The binder covers a largely helical surface of bacterial bis(5'-nucleosyl)-tetraphosphatase (symmetrical), where nonpolar patches lie among charged side chains and adjoining loops.

Target sequence: MRWTPEDFCRATEILSSRLEKKRFMHTLGVVQTAIQLAARHGGDSWRVSIAALLHDCAKTDDAVSPLQKWNERFGVHAYENSPMPQLLHAPAGAWQAYEEFGVDDEEILDAIAWHPTGHPNPSLTLTILMAADYCEPSRDFPGVEEIRELVRKDIYAGVREILLRKIRFVEERGRKLHPATQETLLSLM

Starting binder, a 63-residue minibinder with three helices: MTVDEFVRLMREIFSDFSRDDLGEHLEEVIRLIRRFRAAMRRELDADDDDRDRDREERERDLY

Computed backbone of the complex, before any changes:
Amino acid sequence: MRWTPEDFCRATEILSSRLEKKRFMHTLGVVQTAIQLAARHGGDSWRVSIAALLHDCAKTDDAVSPLQKWNERFGVHAYENSPMPQLLHAPAGAWQAYEEFGVDDEEILDAIAWHPTGHPNPSLTLTILMAADYCEPSRDFPGVEEIRELVRKDIYAGVREILLRKIRFVEERGRKLHPATQETLLSLM
Amino acid sequence: MTVDEFVRLMREIFSDFSRDDLGEHLEEVIRLIRRFRAAMRRELDADDDDRDRDREERERDLY
Repeated sequence: MRWTPEDFCRATEILSSRLEKKRFMHTLGVVQTAIQLAARHGGDSWRVSIAALLHDCAKTDDAVSPLQKWNERFGVHAYENSPMPQLLHAPAGAWQAYEEFGVDDEEILDAIAWHPTGHPNPSLTLTILMAADYCEPSRDFPGVEEIRELVRKDIYAGVREILLRKIRFVEERGRKLHPATQETLLSLM
Repeated sequence: MTVDEFVRLMREIFSDFSRDDLGEHLEEVIRLIRRFRAAMRRELDADDDDRDRDREERERDLY
């Protein structure tokens, strides 16, 4: 791992001034939850803490311009042809984690790039990040406590249920579902 | 607790970092995060004009 604890602290400091306050608080909630889930399920706590810290690093008020610039510079991006612009912060964040923050761990970068939907046969790092992003302590929507309990007991059952809820939400509103969401769910069944 | 105090305390937790002690350091970071988030939640709850933006942002994050 190329990151030191000082790299973690410096990135935290940078994000604290770069992200909107509620986004930063969400980010810290994801870090907290990801570390706890890694400990429960045999994940790499350091790796997931970095993935969690950086997962929304491209989610800023002017994210459109940085996303376009990063997409031009780097080859393969998750969701590259997606009609769903709300997903694009994830691959932009993975490139920013690589380019600005010096993360070269492919499992971390993959988790950041795909955290909104997953992809088939996700790593444990990606699986934990998906769970933590959905149920970190600041989430207060109805039914979230059931997910918290499920991911603590069985991370794969928890992520399957998360994906089912995302699919239901999108379908009930007549929105387009990115195919990776369902492909991920099927791979975990 | 301010952001500067939070980051300073995190650096203090990591000041004698050892690979053998990583789990203990991360548990201390979790406790620090909980304290900081609790302090900041009290500030955020006092700001009612963010409620509509929070709902839209949460929907996009979840779905």

All structures and outcomes here are computed, not measured in a laboratory. Each round makes several replacements in the working design, the best binder so far, and is judged against it.

Round 1 puts glutamine in place of Phe6, proline in place of Leu26 and aspartate in place of Glu57. Phe6, in helix 1, touches target Leu28; Leu26, in helix 2, meets target Ile35, Ser45 and Trp46; Glu57 lies near target Glu20. Once these are adopted, the binder is predicted to bind far more loosely. Gln6 has no steady partner, and Pro26 meets only target Ala39. Lost nonpolar contact and a proline-strained helix are plausible causes.

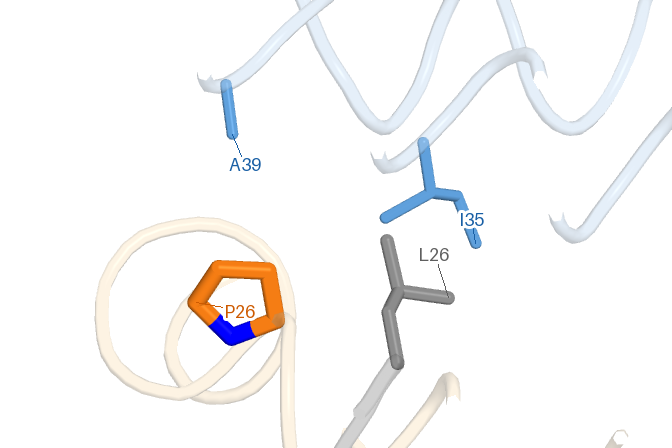
Proline in place of Leu26 near target Ile35 and Ala39, with the old binder laid onto the new pose (old side chain gray, new orange, target residues blue). Dashes in these pictures mark polar contacts in a single prediction; a bond that most other predictions lack is treated as absent in the text.

Round 2 puts histidine in place of Met10, asparagine in place of Arg11 and leucine in place of Ile30. Met10 rests against target Phe8, Cys9 and Thr12, Arg11 forms salt bridges with target Glu6 and Glu13, and Ile30 touches target Gln32 and Ile35. Engineered into the working design, these greatly loosen predicted binding. No reliable placement emerges, so new contacts cannot be read, although polar histidine may suit Met10's nonpolar site poorly.

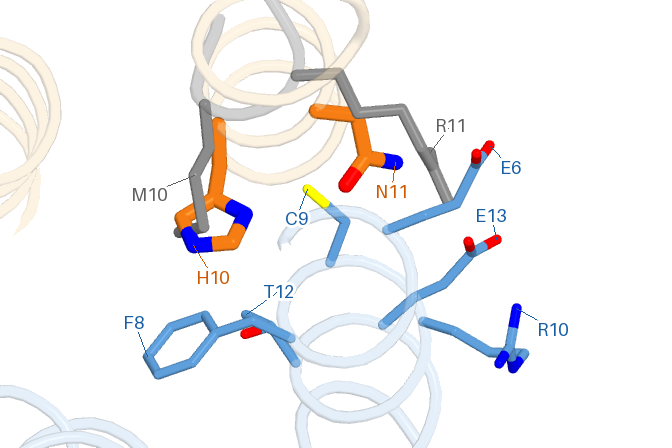
Histidine in place of Met10 and asparagine in place of Arg11, with target Glu6, Phe8, Cys9 and Glu13.

Round 3 puts tryptophan in place of Arg11, methionine in place of Arg37, glycine in place of Leu44 and asparagine in place of Arg60. Arg11 pairs with the target's glutamates, while Arg37, in helix 2, bonds to target Glu136 and the Met25 backbone. Leu44 grazes the target, and Arg60 has no steady partner. Bearing these, the binder binds with about the same predicted strength, and the working design stays. Trp11 hydrogen-bonds to target Glu13, and Met37 touches target Met25, Gly29 and Ser138, perhaps offsetting the lost salt bridges.

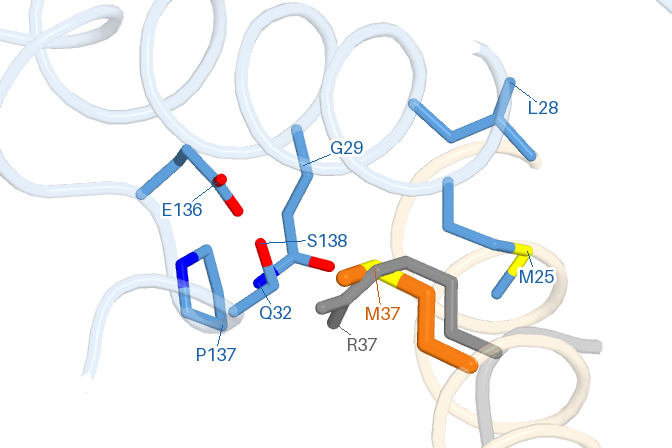
Methionine in place of Arg37, with target Met25, Gly29, Glu136 and Ser138.

Round 4 puts arginine in place of Val3, valine in place of Ile30, tyrosine in place of Ile33 and histidine in place of Asp61. Val3 grazes target Ser16, and the isoleucines cover target Leu28, Val31, Gln32 and Ile35. Asp61, in helix 3, pairs with target Arg23, Lys59 and Arg139. The predicted outcome is a steep decline. His61 keeps only Lys59, through a hydrogen bond, and Val30 loses Ile35. Removing an acid from this basic patch probably contributes.

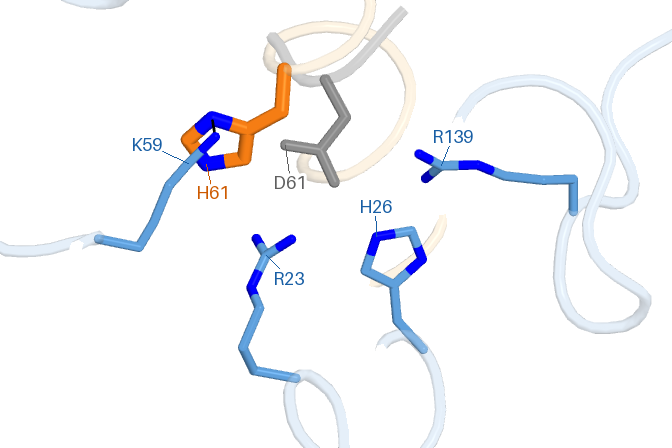
Histidine in place of Asp61, with target Arg23, Lys59 and Arg139.

Round 5 puts methionine in place of Leu26, glutamine in place of Glu43 and proline in place of Asp54. Leu26 lies against target Ile35, Ser45 and Trp46, Glu43 grazes target Lys21, and the loop residue Asp54 touches target Lys22. The computed verdict is a gain, and all three are carried forward. Met26 keeps Ile35 and Trp46, Gln43 still grazes Lys21, and Pro54 has no steady partner. Binder Arg19 gains a salt bridge with target Asp44. Flexible methionine may let the helices settle better, but no replacement is isolated.

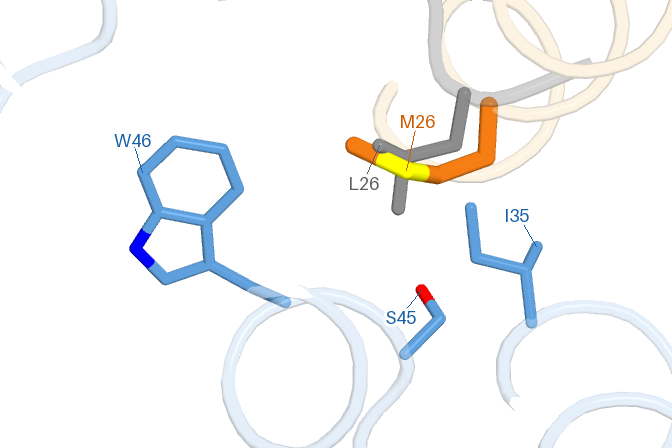
Methionine in place of Leu26, with target Ile35, Ser45 and Trp46.

Round 6 puts leucine in place of Arg11, isoleucine in place of Leu22 and aspartate in place of Glu59. Arg11 bridges target Glu6 and Glu13, Leu22 touches target Trp46, and Glu59 meets target Phe169 and Arg173. Once these are adopted, predicted binding is much looser. Ile22 and Asp59 keep their partners, while Leu11 touches target Glu6 and Cys9 without bonding. Unlike arginine or tryptophan, leucine cannot donate a hydrogen bond to Glu13, which may matter.

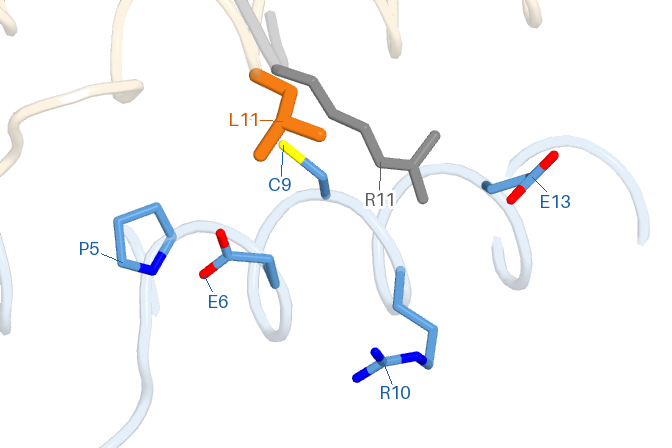
Leucine in place of Arg11, with target Glu6, Cys9 and Glu13.

Round 7 puts leucine in place of Met40, tyrosine in place of Asp49, leucine in place of Glu59 and methionine in place of Tyr63. Met40 touches target Met25, and Asp49 has no steady partner. Glu59 meets target Phe169 and Arg173, and the terminal Tyr63 meets target Lys166, Phe169 and Val170. Engineered into the working design, these tighten predicted binding, and all are kept. Leu40 adds target Lys21, Tyr49 reaches target Lys22, Leu59 retains Phe169, and Met63 retains Phe169 and Val170. Together, their nonpolar contacts seem to outweigh the lost Arg173 salt bridge.

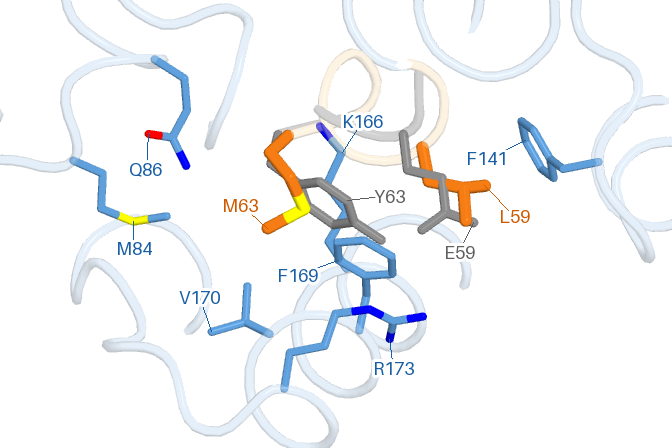
Methionine in place of Tyr63 and leucine in place of Glu59, with target Phe169, Val170 and Arg173.

Round 8 puts valine in place of Ile33, tyrosine in place of Arg37, phenylalanine in place of Leu40 and glutamine in place of Asp61. Ile33 touches target Leu28 and Val31, Leu40 touches target Lys21 and Met25, and Arg37 and Asp61 pair with target Glu136 and Arg23, respectively. Bearing these, the binder is expected to bind far less strongly. It shifts on the target, both salt bridges vanish, and Val33 loses Val31. The new rings may crowd Met25, and position 61 again loses its charge.

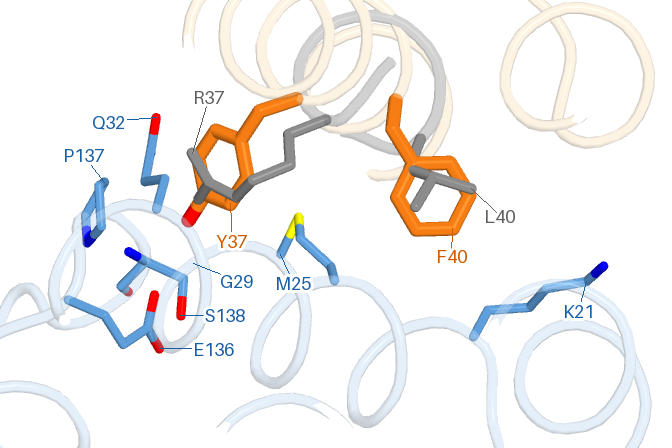
Tyrosine in place of Arg37 and phenylalanine in place of Leu40, with target Lys21, Met25 and Glu136.

Round 9 puts aspartate in place of Gly23, asparagine in place of Pro54 and glutamate in place of Arg60. The first two have no steady partners, and Arg60 sits near the like-charged target Arg175. The predicted outcome is a decline. Asp23 grazes target Ser45, Asn54 touches target Lys22, and Glu60 grazes target Gln86 without pairing with Arg175. These contacts do not explain the result.

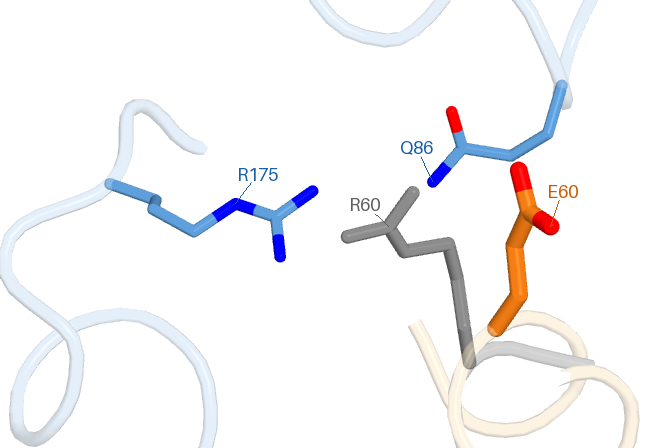
Glutamate in place of Arg60, with target Gln86 and Arg175.

Round 10 puts leucine in place of Phe14, isoleucine in place of Leu40, methionine in place of Leu44 and glutamate in place of Asp50. Phe14, in helix 1, spans target Pro5, Phe8, Cys9 and Trp46. The leucines cover target Lys21, Lys22 and Met25, and Asp50 pairs with Lys22. The computed verdict is a loss. Leu14 keeps only Pro5, Met44 loses Met25, and Glu50 forms no salt bridge. Leucine is probably too small to stand in for the ring.

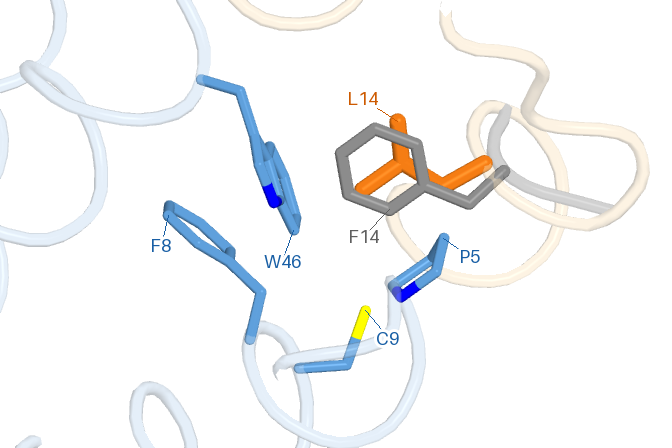
Leucine in place of Phe14, with target Pro5, Phe8, Cys9 and Trp46.

Round 11 puts leucine in place of Met26, alanine in place of Arg34 and serine in place of Arg58. Met26 touches target Ile35 and Trp46, Arg34 grazes target Gln32 and Gln36, and Arg58 grazes target Lys22. Once these are adopted, the binder is predicted to bind more loosely. Leu26 regains target Ser45, but binder Phe14 loses Trp46 and binder Arg19 loses target Asp44. Leucine may unsettle its neighbors.

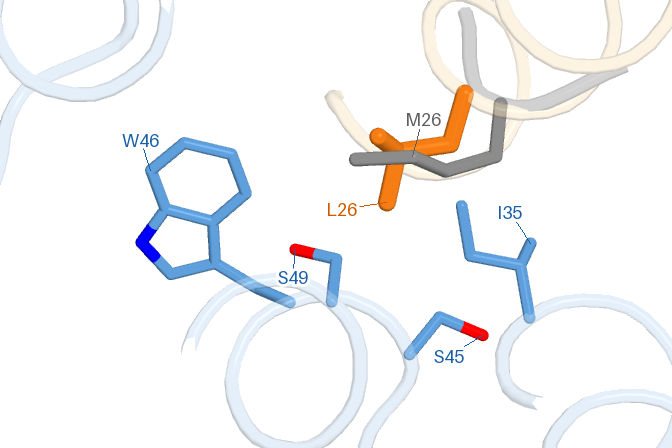
Leucine in place of Met26, with target Ile35, Ser45 and Trp46.

Round 12 puts isoleucine in place of Phe14, histidine in place of Arg19, glutamate in place of Arg41 and glutamine in place of Arg60. Phe14 spans target Pro5, Phe8, Cys9 and Trp46, and the loop residue Arg19 meets target Asp44 and Trp46. Arg41 touches target Met25, and Arg60 lies near target Arg175. Engineered into the working design, these sharply loosen predicted binding. Ile14 keeps only Pro5, His19 has no steady partner, and Glu41 merely grazes Met25. Losing contact around Trp46 is a likely cause.

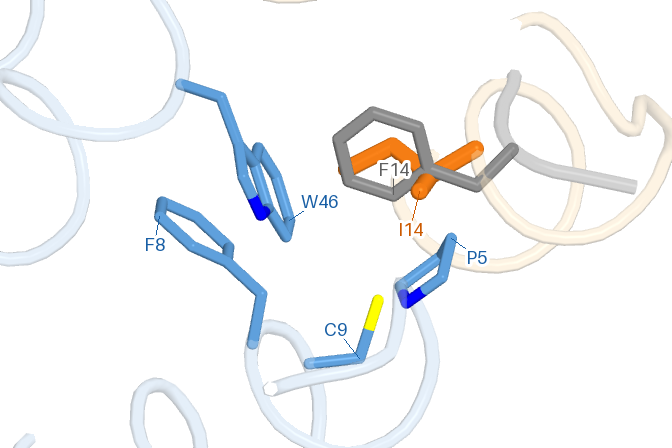
Isoleucine in place of Phe14, with target Pro5, Phe8, Cys9 and Trp46.

Round 13 puts tyrosine in place of Phe6, phenylalanine in place of Leu44, isoleucine in place of Arg53 and tryptophan in place of Met63. Phe6 touches target Thr12 and Leu28, Leu44 and Arg53 lie by target Lys22, and Met63 meets target Phe169 and Val170. Bearing these, the binder is expected to bind less strongly. Trp63 spreads toward target Met84, Leu87 and Pro116 but leaves Phe169, while binder Met10 and Phe14 lose target Phe8. Added bulk may unseat helix 1.

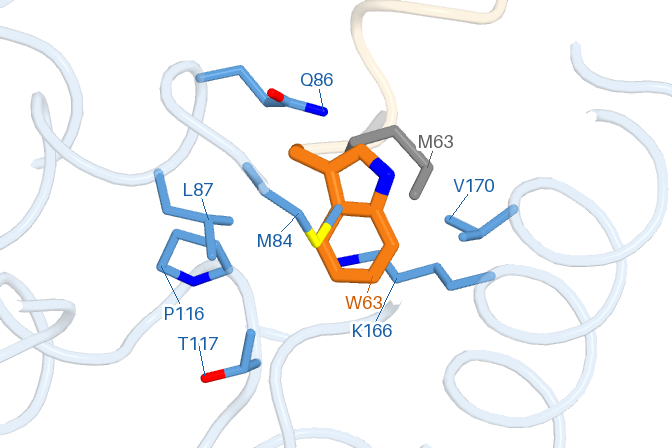
Tryptophan in place of Met63, with target Met84, Leu87, Pro116 and Val170.

Round 14 puts alanine in place of Ser15, leucine in place of Met26 and asparagine in place of Pro54. Only Met26 has steady partners, target Ile35 and Trp46. The predicted outcome is a decline. Leu26 adds target Ser45, while binder Phe14 loses target Phe8 and Trp46. The echo of round 11 suggests a preference for methionine, though losing proline's stiffness may also count.

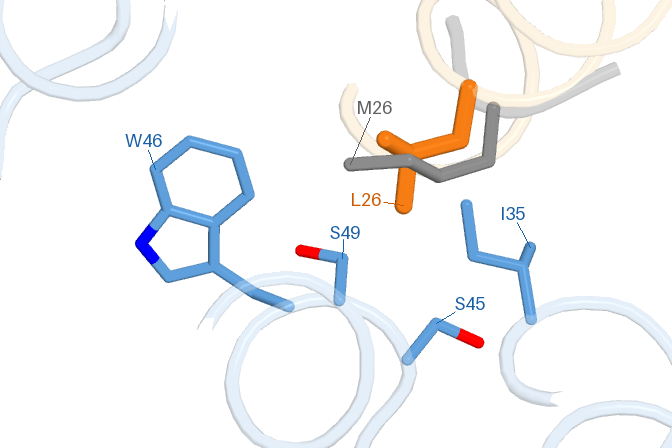
Leucine in place of Met26, with target Ile35, Ser45, Trp46 and Ser49.

Round 15 puts alanine in place of Val3, aspartate in place of Gln43, glutamate in place of Leu44 and tryptophan in place of Arg58. Val3 touches target Ser16, Gln43 hydrogen-bonds to target Lys21, Leu44 covers target Lys21, Lys22 and Met25, and Arg58 grazes Lys22. The computed verdict is a loss. Trp58 reaches target Phe141, but Ala3 only grazes Ser16, and neither acid pairs with a lysine. Covering the lysines' carbon chains may matter more here than opposing their charge.

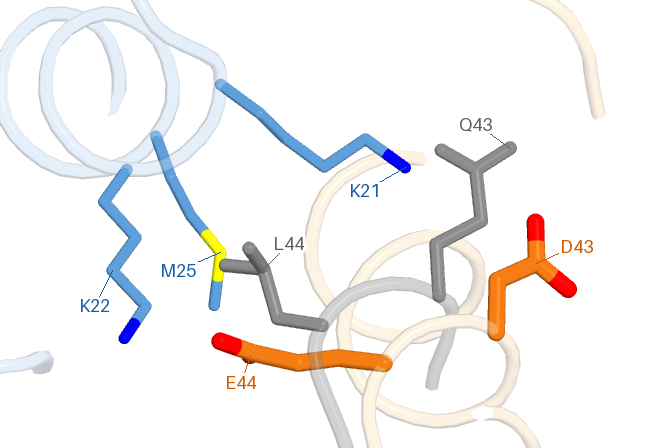
Glutamate in place of Leu44 and aspartate in place of Gln43, with target Lys21, Lys22 and Met25.

The best design overall comes from round 7. It carries Met26, Leu40, Gln43, Tyr49, Pro54, Leu59 and Met63, and is predicted to bind more tightly than the start, with a confidently modelled interface.

Final binder: MTVDEFVRLMREIFSDFSRDDLGEHMEEVIRLIRRFRAALRRQLDADDYDRDRPREERLRDLM

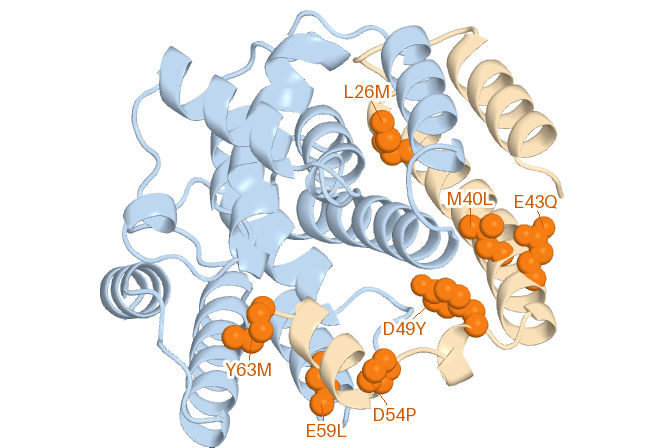
The final complex, with the target pale blue, the binder pale orange and side chains that differ from the start as orange spheres.

Although no replacement is tested alone, the predictions favor nonpolar coverage of this target. Binder Phe14, Met10 and Met26 cover the region of target Phe8, Cys9, Ile35 and Trp46, while binder Phe6, Ile30 and Ile33 cover the stretch from target Leu28 to Ile35. Leucines at binder positions 40 and 44 suit target Lys21 and Met25, and binder Leu59 and Met63 suit target Phe169. Among polar contacts, the predictions favor a hydrogen-bond donor at binder position 11 for target Glu13, arginine at 19 for target Asp44, and aspartate at 61 for target Arg23. They disfavor sets of replacements that shrink Phe14, put proline in helix 2, place rings at binder positions 37 and 40, neutralize Asp61 or put acids at binder positions 43 and 44.